# Changing a nanobody one residue at a time against a Brachyspira protein

The target is the creatinase N-terminal domain-containing protein from Brachyspira aalborgi.

Target sequence, possibly a single domain of the protein: MLKITESKENKKFDYDNRIKRLRNLTKETILITKNENIFYLTGFKGTAGWLLIHNSKKYLLVDSRYFEQATKITHKTSVVLASNNYEGALFCIFILIEYF

Starting nanobody (VHH) binder, numbered sequentially along the chain: QVQLVESGGGLVQAGGSLRLSCAASRRTAIIISMAWFRQAPGKEREFVAKIFWYNGGTTYGDSVKGRFTISRDKGKNTVYLQMDSLKPEDTAVYYCAAAAFSRYYDLYGSSIYWGQGTQVTVSS

Structure prediction before any mutation:
Amino acid sequence: MLKITESKENKKFDYDNRIKRLRNLTKETILITKNENIFYLTGFKGTAGWLLIHNSKKYLLVDSRYFEQATKITHKTSVVLASNNYEGALFCIFILIEYF
Amino acid sequence: QVQLVESGGGLVQAGGSLRLSCAASRRTAIIISMAWFRQAPGKEREFVAKIFWYNGGTTYGDSVKGRFTISRDKGKNTVYLQMDSLKPEDTAVYYCAAAAFSRYYDLYGSSIYWGQGTQVTVSS
């Protein structure tokens, strides 16, 4: 259904602490679309992507141009191949996490 | 903030039909799904039906399958519950719920929003 790859540790920055600080500010499930914020939280530097934060779990939705790169460069991130249907991919993630 | 306004409740005889509506009023909300729940006096809130906004996929509680139909009108941000073959045990307050993202500065935060409920009473 969805193609999801879990990226490994990347210690270039303390991404875990960045997520922890975000979760201290809000417990809501968050969708982030600004590239600078996505880079800050995951290490992904591409020009297109959506980042869904649920609890402390990161789902990075990218197209095929970025999928392999994102899985190599991000820190402990579920990289999701959304290609040409970001809304559909987001919907599938909500099913996976049993959100509502 | 998403506000949900239910309508269409009322009194109906067993075997009858009723249609509930719930309109989502919001400014920058992105609706993920909408649902109906119900709560009868002295009982826990029960899931009735859910519809996913982007593709219209539906899920029903076992007690209403085949009798109730959930549908949506994306243009009006409105969800409907068509209730057919009503039974006295369907008597409850029916609540509309929505899972939606709302803008907060440069982010979209998601929450579950609830309507105030509408009473449905099915008499013998």
């Amino acid at each position: 259904m969805l193609k999801i790859t879990e990226s490994k540790e990347n210690k270039k920055f303390d991404y875990d602490n960045r997520i922890k600080r975000l979760r201290n500010l809000t417990k809501e499930t968050i969708l982030i679309t600004k590239n600078e914020n996505i880079f800050y939280l995951t290490g992904f530097k591409g020009t297109a992507g959506w980042l869904l934060i649920h609890n402390s779990k990161k789902y990075l939705l990218v197209d095929s141009r970025y999928f392999e790169q994102a899985t190599k460069i991000t820190h402990k991130t579920s990289v999701v191949l959304a290609s040409n249907n970001y809304e559909g991919a987001l919907f599938c993630i909500f099913i996976l996490i049993e959100y509502f | 903030q998403v506000q949900l306004v239910e309508s269409g409740g009322g009194l109906v005889q067993a075997g009858g039909s009723l249609r509930l509506s719930c309109a989502a009023s919001r400014r920058t909300a992105i609706i993920i799904s909408m649902a109906w729940f119900r709560q009868a006096p002295g009982k826990e809130r029960e899931f009735v039906a859910k519809i996913f906004w982007y593709n219209g996929g539906t899920t029903y509680g076992d007690s209403v399958k085949g009798r109730f139909t959930i549908s949506r009108d994306k243009g009006k941000n409105t969800v409907y519950l068509q209730m057919d073959s009503l039974k006295p045990e369907d008597t409850a307050v029916y609540y509309c719920a929505a899972a939606a993202f709302s803008r907060y500065y440069d982010l979209y935060g998601s929450s579950i929003y609830w309507g105030q409920g509408t009473q449905v009473t099915v008499s013998s």

Binding was never measured here, and all structures and outcomes come from a model that predicts protein structure.

1. What does S111R, in the binder's CDR3, do to the complex? The mutant comes out level with the starting sequence in the prediction. The serine's hydrogen bond to target E28 gives way to packing and a salt bridge with the same glutamate, while binder S110 loses a hydrogen bond to the backbone of target T29. The gain and loss may cancel. The starting design remains the parent sequence, the best so far and the basis for the next mutant.

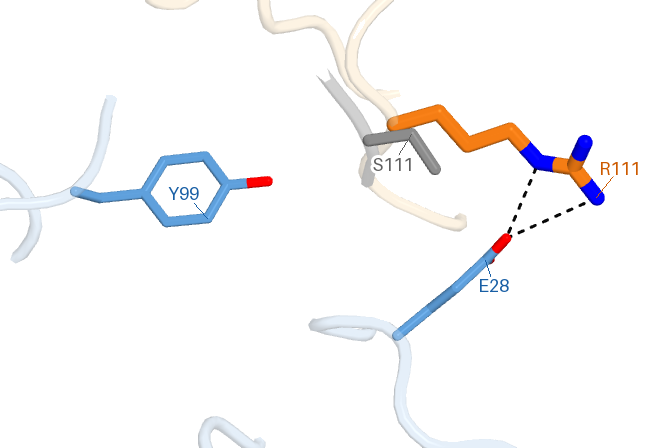
S111R beside target E28 and Y99, with the old side chain in gray, the new one in orange and target residues in blue. Only one of the repeated predictions is pictured each time, with dashes for its possible hydrogen bonds; the text counts only contacts that most of the models share.

2. How does D106Y in CDR3 fare? It is predicted to destabilize the complex and is dropped. The aspartate lies against target K34 and forms a salt bridge with it, whereas the tyrosine mutant cannot be placed reliably. A neutral ring cannot pair with the lysine's charge in the same way, which is a likely cause.

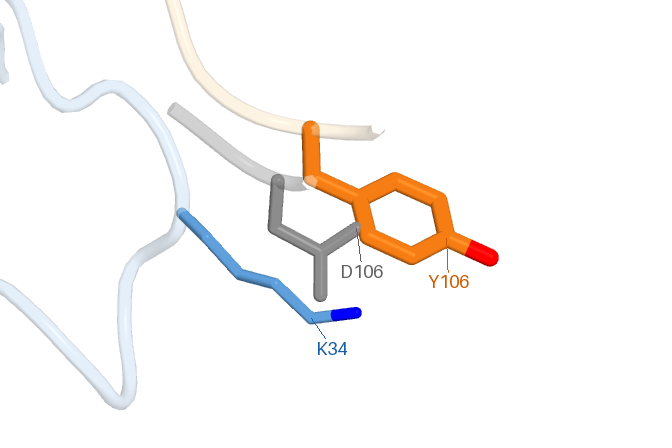
D106Y shown with target K34.

3. What happens with Y54E in CDR2? This mutant comes out behind the parent sequence in the prediction. Tyrosine rests against target E87, G88 and F91, and with glutamate the model finds no dependable binding arrangement. Removing the ring and bringing a negative charge near E87 could both contribute.

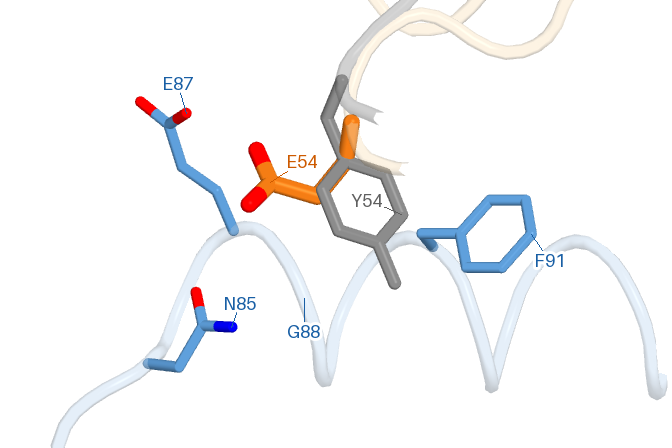
Y54E with target N85, E87, G88 and F91.

4. What about Y54Q, a neutral side chain at the same position? The change is expected to hurt. The tyrosine's fit against target E87, G88 and F91 again gives way to an uncertain structure. Since glutamine is uncharged, repulsion cannot explain both results, and the ring's packing seems to matter in this parent sequence.

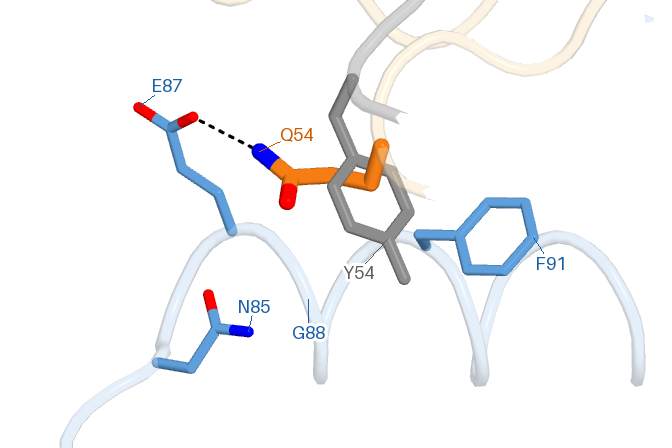
Y54Q near target residues N85, E87, G88 and F91.

5. How does A97R, at the base of CDR3, affect the interface? The prediction hardly moves, and the change is not kept. Alanine only grazes target F100, and the much longer arginine finds no lasting partner on the target. Binder K50 stops packing against F100 and binder S111 loses its hydrogen bond to target E28, which suggests that neither contact is essential.

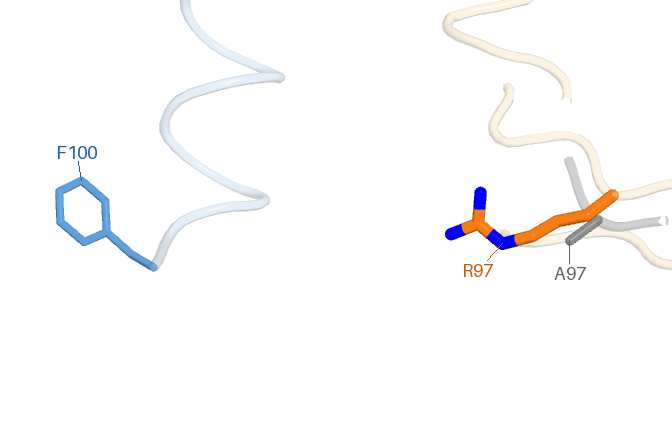
A97R alongside target F100.

6. What is the effect of S111D in CDR3? The modelled interface deteriorates. Serine hydrogen-bonds to target E28, but the aspartate mutant has no trustworthy placement. Repulsion between the two acidic side chains is a plausible reason, and it fits the tolerance of positively charged arginine here.

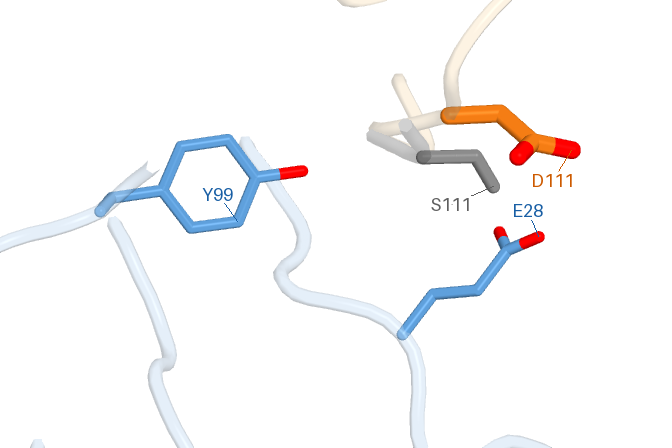
S111D with target E28 and Y99.

7. Where does N55V in CDR2 leave the design? It falls behind in the prediction. Asparagine sits against target F91, and with valine the model is unsure how the proteins meet. A hydrophobic residue might seem a natural neighbour for phenylalanine, but valine branches close to the backbone and may not suit the shape of this loop.

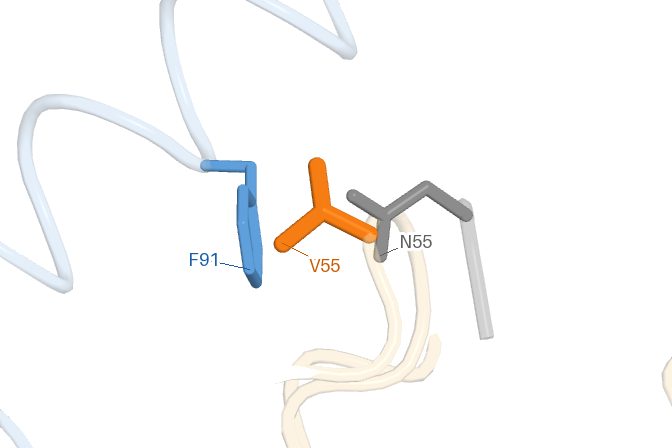
N55V next to target F91.

8. What follows from F52V, also in CDR2? The complex is predicted to be less stable. The binder's phenylalanine packs against target F91 and I95, while the valine mutant yields no reliable structure. Valine is hydrophobic too, but it is probably too short to cover this patch.

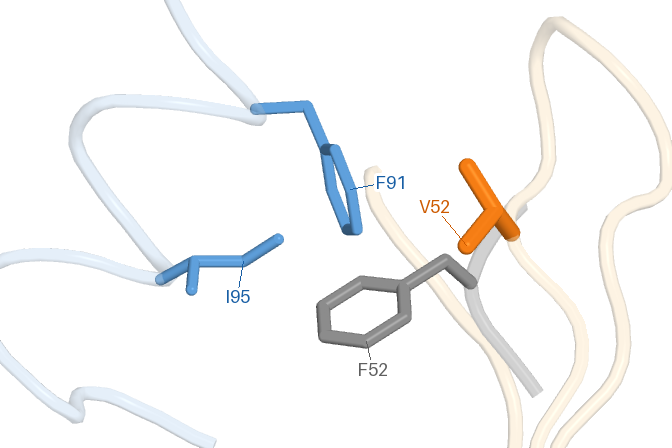
F52V with target F91 and I95.

9. How does Y54K, a positive charge in CDR2, compare with the parent sequence? It is expected to hurt. Lysine could in principle pair with target E87, yet no convincing arrangement replaces the tyrosine's contacts with E87, G88 and F91. A complementary charge apparently does not make up for the ring.

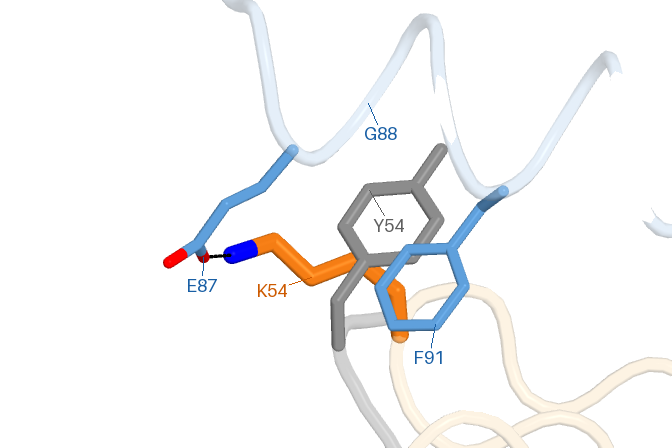
Y54K beside target E87, G88 and F91.

10. What does the larger ring of Y54W do? This mutant also comes out behind in the prediction, so the starting design is still the parent sequence. Where tyrosine fits against target E87, G88 and F91, tryptophan leaves the placement in doubt. Being aromatic seems insufficient, and the tyrosine's size or hydroxyl may also count.

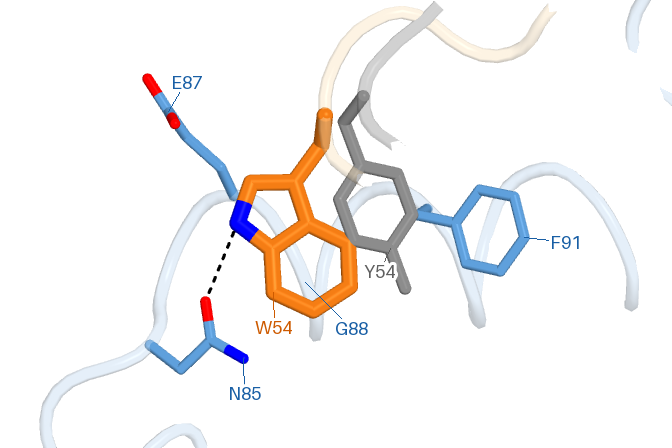
Y54W shown with target N85, E87, G88 and F91.

11. What comes of L107Y in CDR3? The modelled interface improves, and this mutant becomes the parent sequence. Leucine touches I30 and I32 on a target strand, whereas tyrosine keeps only the contact with I30, and binder K50 no longer packs against target F100. These contacts do not explain the gain, although a broad ring may cover the target's I30 more effectively.

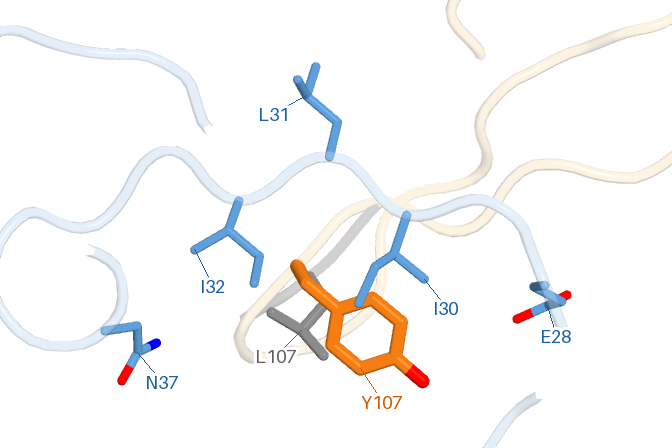
L107Y with target E28, I30, L31, I32 and N37.

12. How does S110L in CDR3 fare? It is predicted to stabilize the complex and is carried forward with L107Y. Leucine keeps the backbone hydrogen bond and packing with target T29, and trades the serine's hydrogen bond to target Y99 for packing against Y99 and F94. A nonpolar side chain probably suits these aromatic neighbours better. Elsewhere, binder I30 now meets target W50, binder Y54 reaches target N85 and binder F101 reaches target L90, while binder I32 loses touch with target Y99.

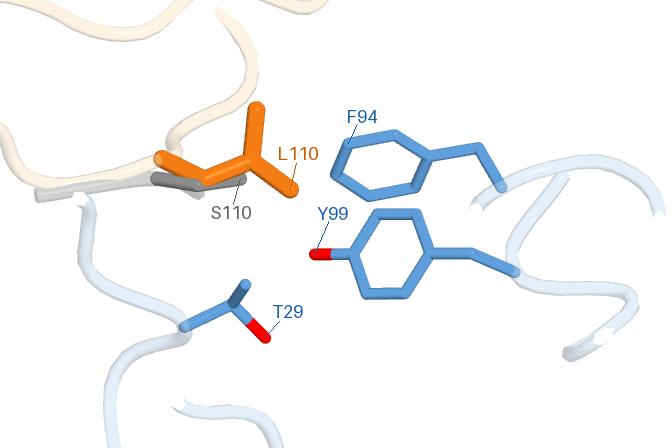
S110L among target T29, F94 and Y99.

13. What happens with I32L in the binder's CDR1? The mutant comes out ahead in the prediction, and the change joins L107Y and S110L in the parent sequence. Isoleucine contacts target L90, F94 and F100, and leucine retains the two phenylalanines. Binder A99 also stops packing against F100. The lost contacts offer no explanation, but leucine's different branching may fit more comfortably against the rings.

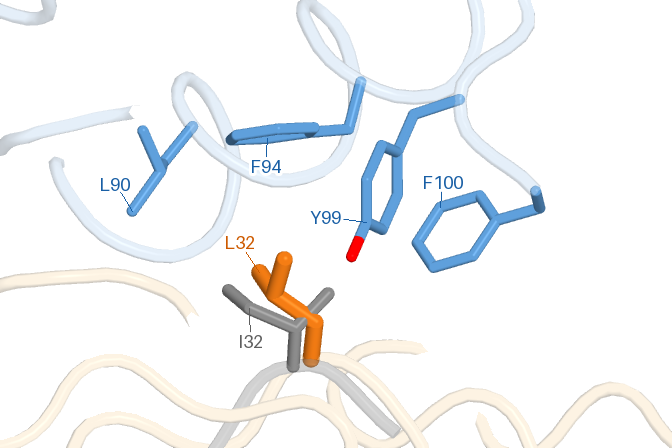
Binder change I32L with target L90, F94, Y99 and F100.

14. What does Y54Q do in the current parent sequence? It is expected neither to help nor to hurt, and tyrosine stays. By now the tyrosine hydrogen-bonds to target N85 and lies against it. Glutamine gives that up, hydrogen-bonds to target E87 and keeps the packing with E87, G88 and F91, while binder I30 gains a contact with E87. The same change was unfavourable in mutant 4, so the changes adopted since may make the interface less dependent on this ring.

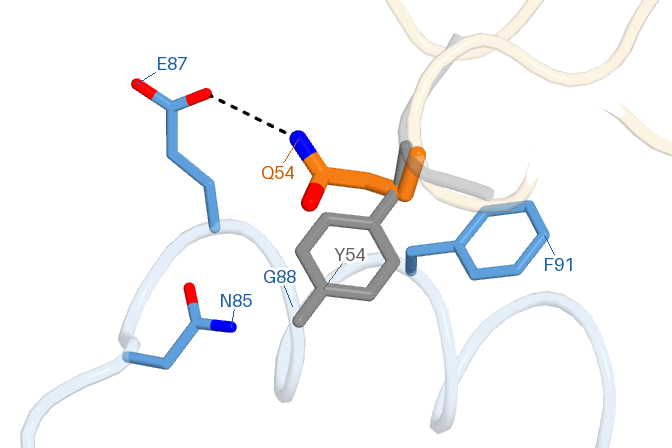
Y54Q alongside target N85, E87, G88 and F91.

15. How does A99Q in the binder's CDR3 affect the complex? The modelled interface is about as good as before, and the parent sequence stands. Alanine only brushes target Y99, and glutamine just skims Y99 and F100. Neither side chain appears engaged enough to make a difference.

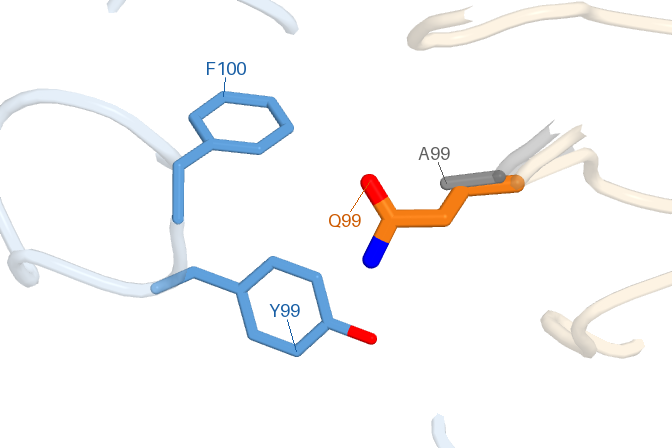
Binder change A99Q near target Y99 and F100.

16. What is the effect of Y54H in CDR2? The mutant comes out far behind in the prediction. Histidine still touches target G88 and F91 but loses both N85 and E87, although binder I30 picks up a contact with E87. Tyrosine and glutamine each hydrogen-bond to one of these polar target residues in this background, so the lack of such a bond may be what sets histidine apart.

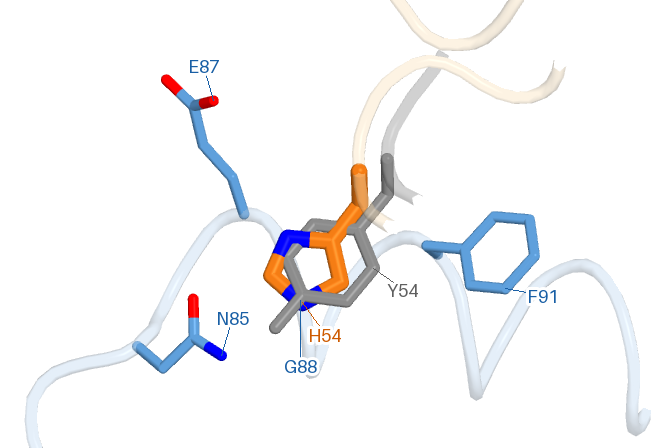
Y54H with target N85, E87, G88 and F91.

17. Where does Y107S in CDR3 leave the design? The change is predicted to destabilize the complex. Tyrosine rests on target I30, whereas serine makes only glancing contact with target I30, L31 and I32. The salt bridge between binder D106 and target K34 also disappears. A small polar side chain probably leaves this hydrophobic strand poorly covered.

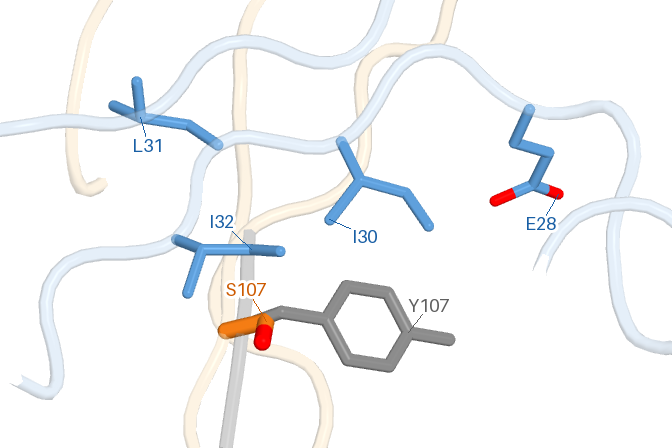
Y107S beside target E28, I30, L31 and I32.

18. What follows from Y108K, the next position along CDR3? The modelled interface deteriorates sharply. Both residues make the same backbone hydrogen bond with target L31, so the contacts do not account for the result. The ring may support the loop's shape, or a charge may be unwelcome beside the target's leucine.

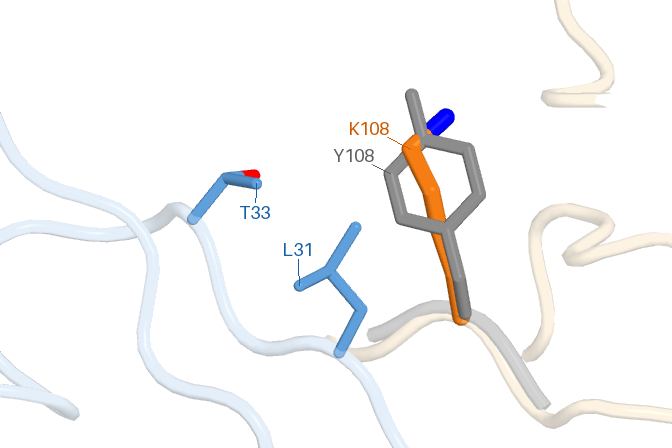
Y108K with target L31 and T33.

19. What does Y107G in CDR3 do? It is expected to hurt badly and is not kept. The packing against target I30 vanishes, leaving a faint touch on target L31, and binder F52 loses contact with target F100. New contacts from binder A99 to target F100 and from binder Y104 to target T26, the latter including a hydrogen bond, do not compensate. Taken with leucine and serine, this suggests that position 107 needs bulk, and glycine may also loosen the loop.

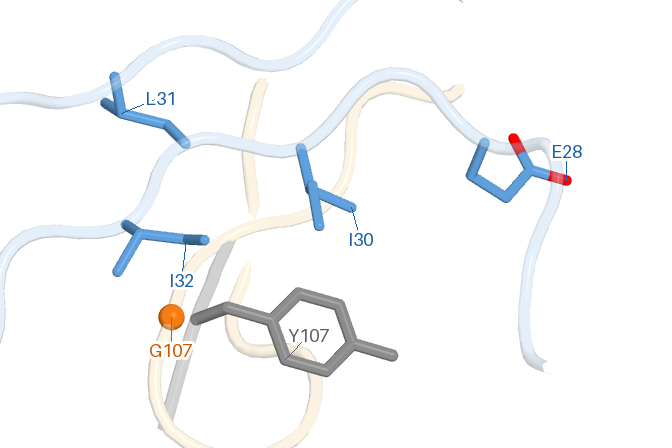
Y107G shown with target E28, I30, L31 and I32.

The best design overall is mutant 13, which carries I32L, L107Y and S110L. It comes out far ahead of the starting sequence in the prediction, and its interface is modelled with confidence.

Final sequence: QVQLVESGGGLVQAGGSLRLSCAASRRTAIILSMAWFRQAPGKEREFVAKIFWYNGGTTYGDSVKGRFTISRDKGKNTVYLQMDSLKPEDTAVYYCAAAAFSRYYDYYGLSIYWGQGTQVTVSS

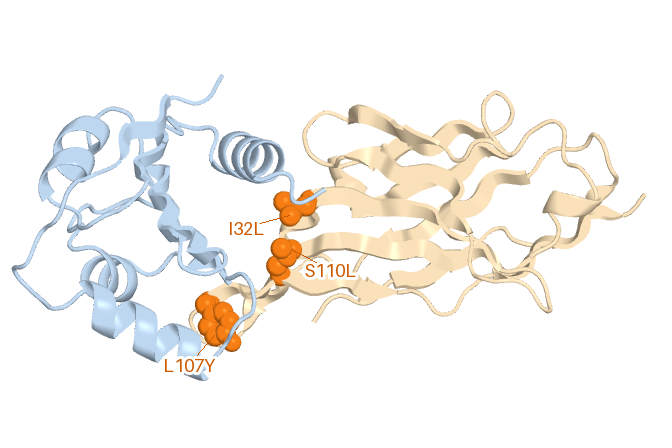
The whole final complex, with the target in pale blue, the binder in pale orange and the side chains that differ from the start as orange spheres.

For this target, the predictions favor a binder that pairs its CDR3 backbone with target T29 and L31, through binder positions 110 and 108, and covers the hydrophobic surface nearby. They prefer a large ring at binder 107 against target I30, leucine at binder 110 against target F94 and Y99, and leucine at binder 32 against target F94 and F100. Tyrosine is much preferred to lysine at binder 108, and aspartate at binder 106 supplies a salt bridge to target K34. Binder F101 packs broadly across the hydrophobic surface, though no mutant tests it.

In CDR2, the predictions favor keeping F52, Y54 and N55 around target F91. Position 54 seems to need both packing and a polar contact, with glutamine matching tyrosine only in the improved background. The changes to avoid in the binder are small residues at 107, lysine at 108, tyrosine at 106, valine at 52 or 55, a charge, histidine or tryptophan at 54, and an acid at 111 beside target E28. Longer polar side chains at binder 97, 99 and 111 bring no predicted gain.